The target is an ester cyclase from Micrococcales, possibly a single domain of it.

Target sequence: MAESPSKGVVREFYARYPDLGAAVELFADGFVLHGPGGSVSTADDFQQTESVLIAAVPDARITVEEQIAEGEKVATRWSWRGTFQNSWMGLEPTGADIAFTAVVIDRVVDGRIEERWVEADVFGLMSKLGAIPPMQG

Starting nanobody, numbered sequentially along the chain: QVQLQESGGGLVQAGGSLRLSCAASGTTHSLFWMGWYRQAPGKERELVAGISSDGRIKYADSVKSRFTISRDNAKNTVYLQMNSLKPEDTAVYYCAAFDTGAPWRLYWGQGTQVTVSS

Modelled complex:
């Protein structure tokens, strides 16, 4: 059974994580990321945001839960886990277990990720990092 | 780049009310999350309340029935209405904002003192 080549590219991205230098090599030169809250980011912006989070949570890991592909697009549902061990944006570490989930759509062209859309549980993440009150229910 | 300025603190008797304001400057877009923290002498800074750009609101359990947060997106300003104040609400109140622009940033204000006398 042949898997979509686009799925293979995206699976390789997550296999390289948290090695951001290696993972972002799979981004196309004009890569654009559409983030939670409507932000628009470059590959450099992505790397900067992720490196700050990984520095705070050095045991961070992603588990790919499922992937679906149609045409050039791949949807990946994943979970992210780690331990809040070092300061994050001025907040003191708590040693808490951090877990949150996301659905990410990637458009893959010629073996490279051209465009990414991220919907992630940012409130869950920020709550575990102590930036906002815990979410009820 | 983003700067937060708190106002509205002061001295009030128990049972009284205060309204805090926090204005954000230095940004051209709505901030993903704006909220209030407080720190009493000798204690850790704790979360009080916050509100997202799309209007989702969360309160700490200790203030849930007494405090009300609201937001004016056009002014990038958040307000905290504090009613039925107690001496244990005495603290420096800090505004915080989380910007999901590129890259992600968490900003803090300088704080405003709230003192509740018995």
């Amino acid at each position: 059974m042949a898997e979509s080549p686009s799925k293979g590219v995206v699976r390789e991205f997550y296999a390289r994580y948290p090695d951001l230098g290696a993972a972002v090599e799979l981004f196309a030169d004009g890569f654009v990321l559409h983030g939670p809250g409507g932000s628009v980011s470059t590959a450099d912006d992505f790397q900067q945001t992720e490196s700050v989070l990984i520095a705070a949570v050095p045991d961070a890991r992603i588990t790919v839960e499922e992937q679906i592909a149609e045409g050039e697009k791949v949807a990946t549902r994943w979970s992210w886990r780690g331990t809040f061990q070092n300061s994050w944006m001025g907040l003191e570490p708590t040693g808490a277990d951090i877990a949150f989930t996301a659905v990410v759509i990637d458009r893959v062209v010629d073996g490279r990720i051209e465009e990414r859309w991220v919907e992630a549980d940012v409130f869950g993440l920020m709550s575990k990092l102590g930036a906002i009150p815990p979410m009820q229910g | 780049q983003v700067q937060l300025q708190e106002s509205g603190g002061g001295l009030v008797q128990a049972g009284g009310s205060l309204r805090l304001s926090c204005a954000a400057s230095g940004t051209t877009h709505s901030l993903f999350w704006m909220g209030w923290y407080r720190q009493a002498p000798g204690k850790e800074r704790e979360l009080v309340a916050g509100i997202s750009s799309d209007g989702r609101i969360k309160y700490a359990d200790s203030v849930k029935s007494r405090f009300t947060i609201s937001r004016d997106n056009a002014k990038n300003t958040v307000y905290l209405q504090m009613n039925s104040l107690k001496p244990e609400d005495t603290a420096v109140y800090y505004c915080a904002a989380f910007d999901t622009g590129a890259p992600w940033r968490l900003y803090w204000g300088q704080g405003t003192q709230v003192t509740v006398s018995s």

Every structure here, and every gain, loss or tie in binding, is computed rather than measured.

Round 1. What's the call on K58S/F98T: keep, cut or indifferent?

Result: Cut; predicted binding worsens sharply. In the template, for now the starting nanobody, Lys58 in CDR2 lies against the target's Pro133 and Met135, while Phe98 in CDR3 meets Trp88 and Met126. The variant has no reliable pose. Small polar side chains probably cover these greasy surfaces poorly, though either swap could be responsible.

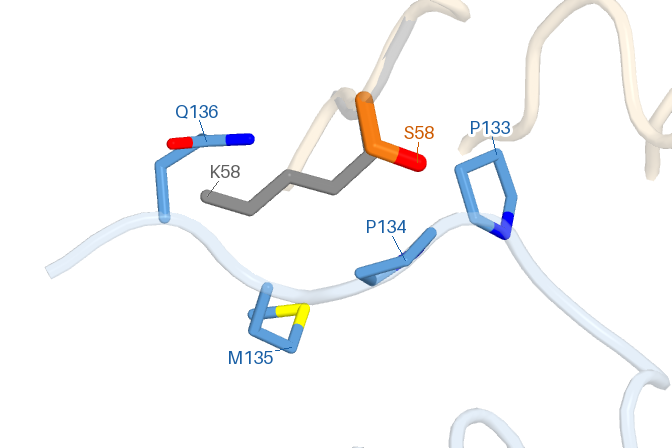
K58S near the target's Pro133 and Met135, overlaid on the template's pose, with the old side chain gray, the new one orange and target residues blue. These views use one predicted model apiece and draw its polar contacts as dashes; a bond that most other predictions lack is treated as absent in the text.

Round 2. Does R105V/L106H improve or worsen binding?

Result: It worsens predicted binding by a wide margin. In CDR3, Arg105 only grazes the target's Gln48 and Met89, but Leu106 nestles against Met89 and Leu91. The variant cannot be placed with confidence. A polar histidine seems a poor partner for that hydrophobic loop, although the lost arginine may matter too.

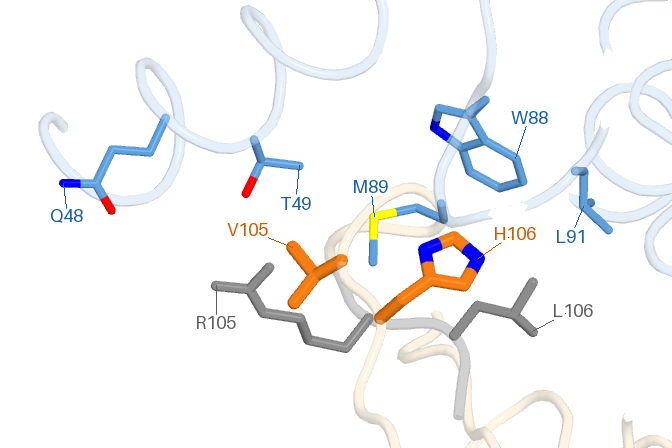
R105V/L106H beside the target's Gln48, Met89 and Leu91.

Round 3. How does W33N/T100V change binding?

Result: It badly erodes predicted binding. Trp33 in CDR1 covers the target's Phe123, Met126 and Ile132, and Thr100 in CDR3 hydrogen-bonds to Ser39 and the backbone of Pro36. No dependable pose emerges. The pair removes both a broad nonpolar surface and a hydroxyl, and this round cannot separate their costs.

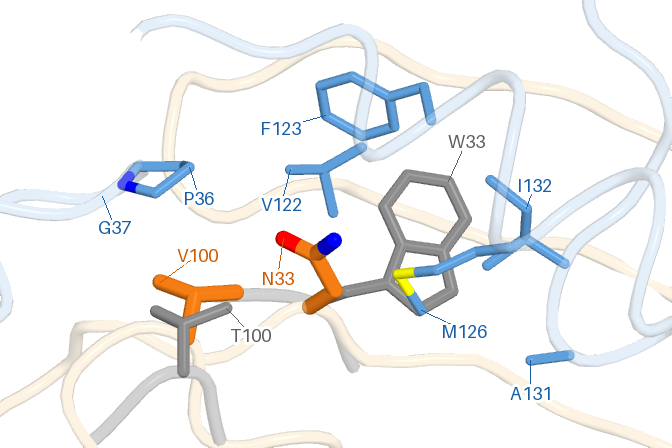
W33N/T100V overlaid on the template's pose, with the target's Pro36, Phe123, Met126 and Ile132.

Round 4. Is it true that R56S/A102V leaves binding unaffected?

Result: No, predicted binding drops steeply. Arg56 in CDR2 rests on the target's Phe123, and Ala102 in CDR3 sits against Ser41 and Asp45. The variant's placement is uncertain. Serine may be too short to reach the aromatic ring, and branched valine may crowd a polar spot.

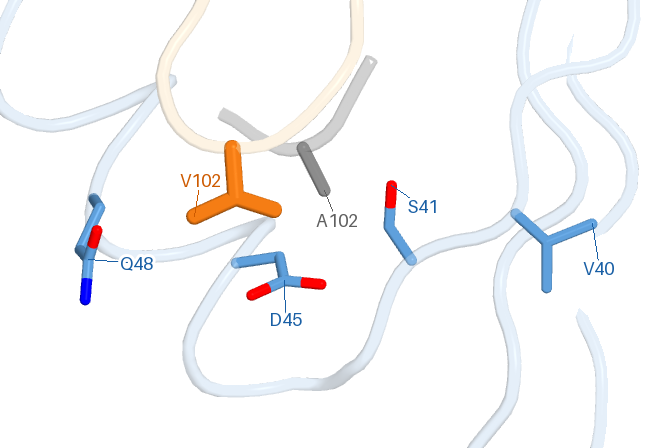
A102V beside the target's Ser41 and Asp45.

Round 5. Keep, cut or indifferent: where does R56W/G101T land?

Result: Cut; predicted binding worsens. Tryptophan could in principle stack on the target's Phe123 in place of Arg56, but there is no trustworthy pose to show it. Gly101 in CDR3 merely brushes the target's Ser39. Glycine allows backbone shapes that threonine resists, so the cost may lie in the loop's geometry.

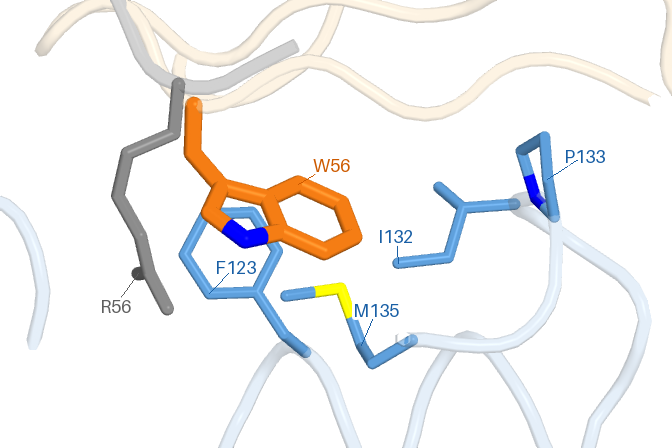
R56W overlaid on the template's pose, near the target's Phe123 and Met135.

Round 6. Can you tell whether F32R/G101K helps or hurts binding?

Result: It hurts predicted binding severely. Phe32 in CDR1 leans on Val122, Phe123 and Met126, the hydrophobic face of a target helix, where a charged arginine is likely unwelcome. Lysine also puts a long, charged chain where Gly101 skims the target's Ser39. The variant finds no convincing pose.

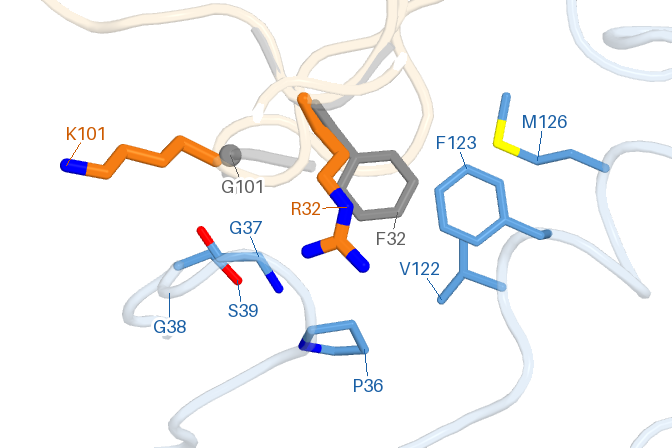
F32R/G101K overlaid on the template's pose, with the target's Ser39, Val122, Phe123 and Met126.

Round 7. Briefly, what does G101H/L106N do to binding?

Result: It erodes predicted binding. His101 makes fuller contact with the target's Ser39 than glycine does, but Asn106 gives up leucine's hold on Met89 and Leu91. The pose shifts: the binder's Phe32 and Trp33 leave Met126, and its Tyr37 loses a hydrogen bond to the Ala131 backbone. New contacts elsewhere, including Trp33 with Met135 and Trp104 with Met126, apparently fail to compensate.

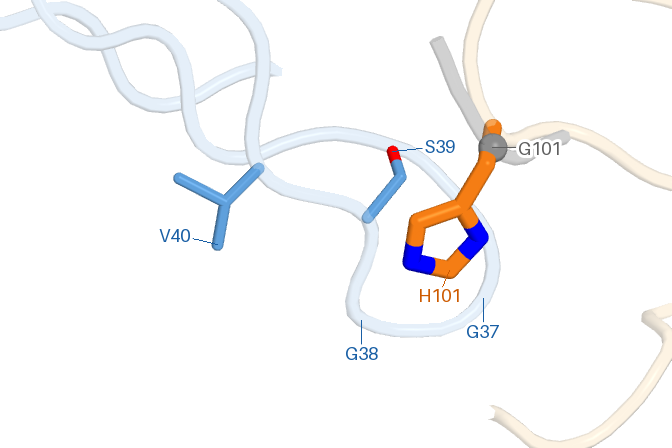
G101H beside the target's Gly38, Ser39 and Val40.

Round 8. Would binding be unaffected by R56T/F98Y?

Result: No, predicted binding falls a long way. Threonine shortens the side chain that reaches the target's Phe123, and tyrosine adds a hydroxyl to the ring that meets Trp88 and Met126. Burying a hydroxyl without a partner can be costly, but with no credible pose, that remains a guess.

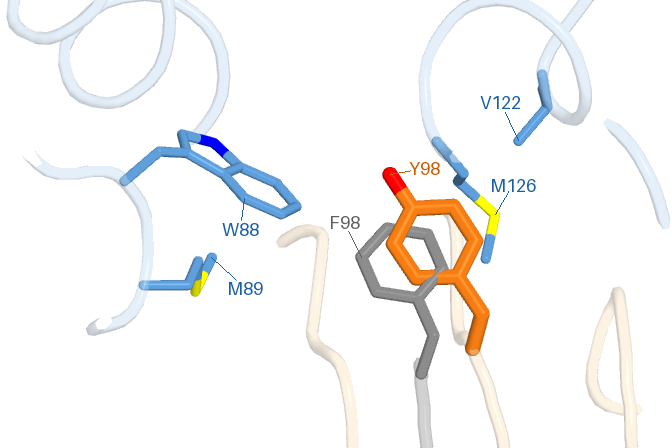
F98Y beside the target's Trp88 and Met126.

Round 9. Give me a call on K58R/Y59I: keep, cut or indifferent?

Result: Indifferent; predicted binding is about flat, and the template stays. In CDR2, Arg58 retains lysine's contact with the target's Met135 and trades Pro133 for Phe123. Tyr59 only skims Pro133, so little seems lost when Ile59 makes no lasting contact. The binder's Phe32 also picks up Pro36, with no evident net benefit.

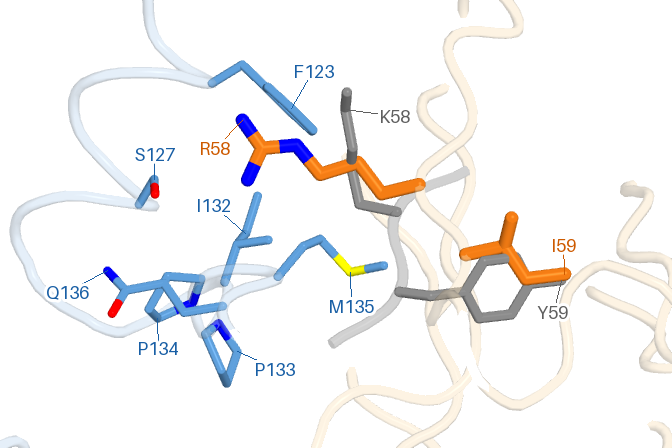
K58R/Y59I near the target's Phe123, Pro133 and Met135.

Round 10. Is binding better or worse with T100S/G101N?

Result: Worse, according to the prediction. Ser100 keeps a hydroxyl but loses both of threonine's hydrogen bonds, only grazing the target's Gly35 and Pro36. Asn101 settles against Ser39, yet the pose moves, separating the binder's Phe32 from Met126, Lys58 from Met135 and Ala102 from Ser41. As in round 7, a closer touch at position 101 comes with losses elsewhere.

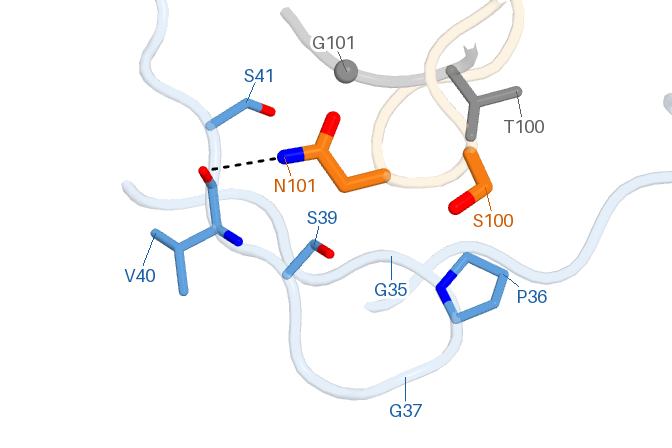
T100S/G101N beside the target's Gly35, Pro36 and Ser39.

Round 11. In short, how does F32R/T100I affect binding?

Result: It cuts deeply into predicted binding, leaving no reliable pose. Isoleucine lacks the hydroxyl that Thr100 offers the target's Pro36 backbone, and arginine again replaces the ring lying on Val122, Phe123 and Met126. Two large losses now share F32R, which casts suspicion on that charge without isolating it.

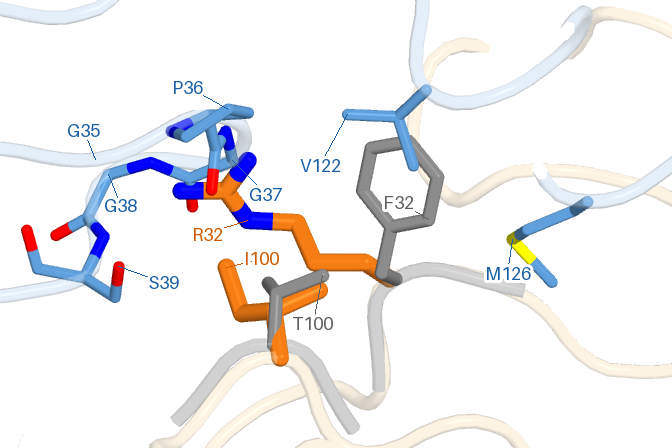
F32R/T100I overlaid on the template's pose, with the target's Pro36, Ser39, Val122 and Met126.

Round 12. Is it true that G101T/A102N makes no difference to binding?

Result: No, predicted binding drops heavily. Both swaps enlarge tiny CDR3 residues that run past the target's Ser39, Ser41 and Asp45, and the variant's position is unresolved. Polar asparagine fares poorly at 102, as nonpolar valine does in round 4, so size may be the issue.

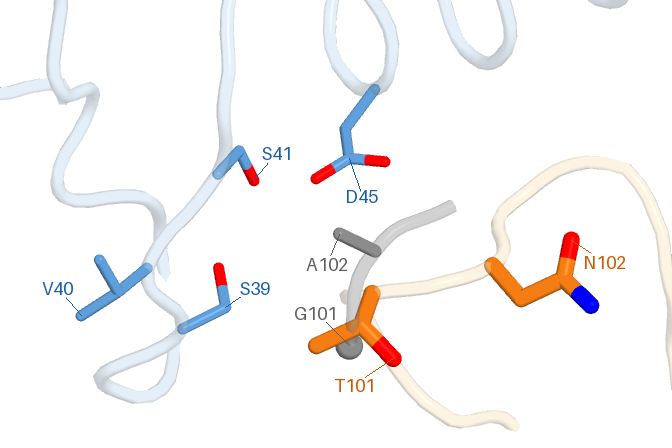
G101T/A102N beside the target's Ser39, Ser41 and Asp45.

Round 13. What's the verdict on K58G/P103R: keep, cut or indifferent?

Result: Keep; predicted binding improves, and this becomes the template. Pro103 in CDR3 touches Gln48 and Thr49 on a target helix. Arg103 keeps Gln48 and forms a salt bridge with Asp45, a plausible source of the gain. Gly58 only brushes the target's Pro133, Pro134 and Gln136, while the binder's Arg56 takes over the Met135 contact.

Elsewhere, the binder's Tyr37 gains Leu91, Trp33 trades Phe123 and Met126 for Ala131, and Thr100 loses its bond to Pro36. With so much changing, neither swap earns sole credit.

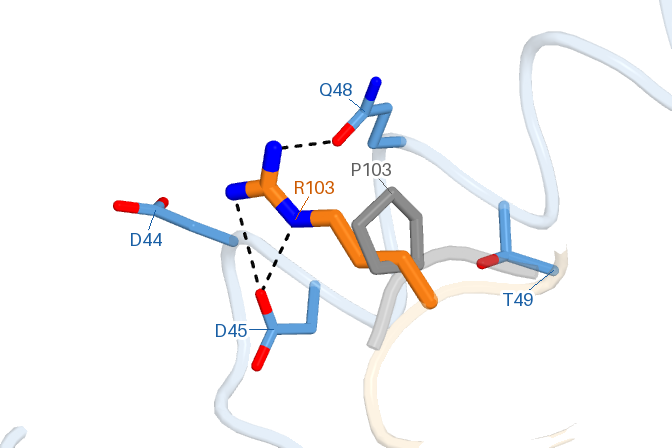
P103R beside the target's Asp45, Gln48 and Thr49.

Round 14. Does F32V/R103K strengthen or weaken binding?

Result: It weakens predicted binding. Lys103 preserves arginine's salt bridge to the target's Asp45 and its contact with Gln48, while the smaller Val32 holds Phe123 but loses Val122. The binder's Trp104 also leaves Met126, and Trp33 exchanges Pro133 for Met126. Thinner coverage of the hydrophobic helix seems the likelier cause, though lysine may contribute.

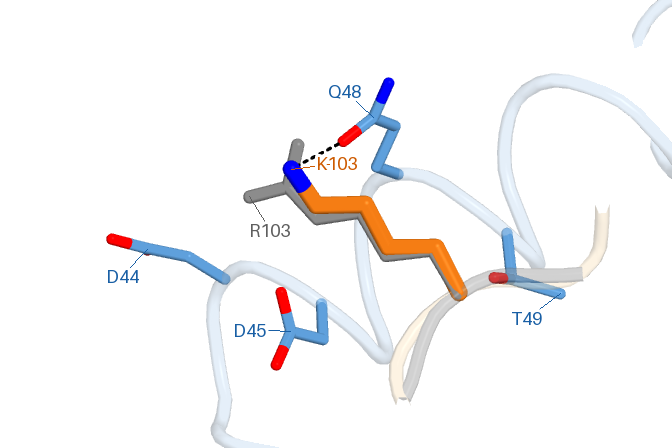
R103K beside the target's Asp45 and Gln48.

Round 15. What does W33I/T100V do to binding?

Result: It boosts predicted binding, and both swaps join the template. Ile33 keeps tryptophan's contacts with the target's Ala131 and Ile132 and trades Pro133 for Met126. Val100 gives up the backbone hydrogen bond to Ser39 and also reaches Met126, while the binder's Phe98 gains Leu91 and Ala131. Together these nonpolar side chains appear to enclose the methionine more snugly.

T100V is also part of round 3's large loss. Here its partner at 33 is hydrophobic and the template's Thr100 has already lost its Pro36 bond, so context probably matters.

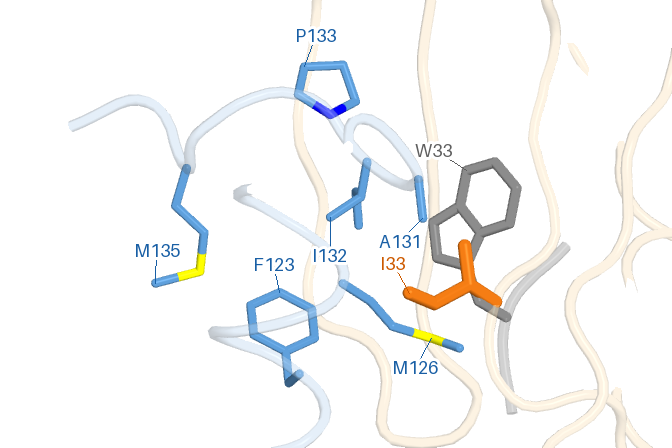
W33I beside the target's Met126, Ala131 and Ile132.

The best design overall carries W33I/K58G/T100V/P103R. It has a confidently modelled interface and is predicted to bind far better than the start.

Final sequence: QVQLQESGGGLVQAGGSLRLSCAASGTTHSLFIMGWYRQAPGKERELVAGISSDGRIGYADSVKSRFTISRDNAKNTVYLQMNSLKPEDTAVYYCAAFDVGARWRLYWGQGTQVTVSS

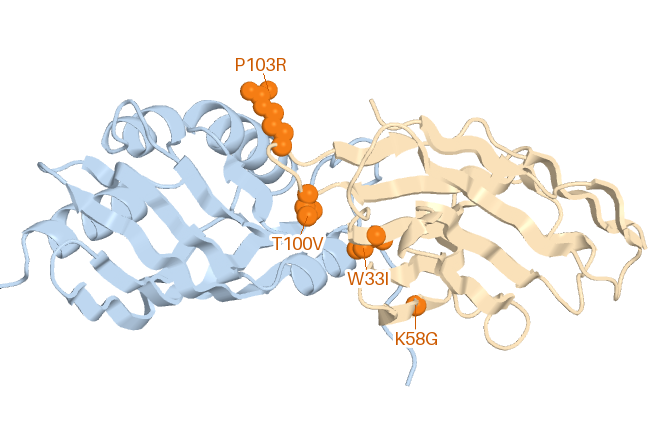
The final complex, with the target pale blue, the binder pale orange and side chains that differ from the start as orange spheres.

So what does this target want? The predictions favor hydrophobic coverage of its Val122 to Met126 helix and nearby loops. The binder's Phe32, Ile33, Phe98, Val100 and Trp104 all converge on Met126, with aromatic rings at 32, 98 and 104 and branched aliphatic chains at 33 and 100. Leu106 covers the target's Met89 and Leu91, while the framework's Tyr37, Leu47 and Trp108 extend the contact over Leu91, Ile132 and Pro133.

At the edges, they favor a positive charge at binder position 103 facing Asp45, and the long Arg56 across Phe123 and Met135. Position 58 can do without a side chain, at least alongside Arg103. The backbones of the binder's Ala102 and Trp104 hydrogen-bond to Ser41 and Thr49.

The predictions argue against polar or charged replacements at binder positions 32, 33, 98 and 106, shrinking Phe32, replacing Arg56, and adding bulk at Gly101 or Ala102. Every swap comes in a pair, so these are patterns across variants rather than verdicts on single residues.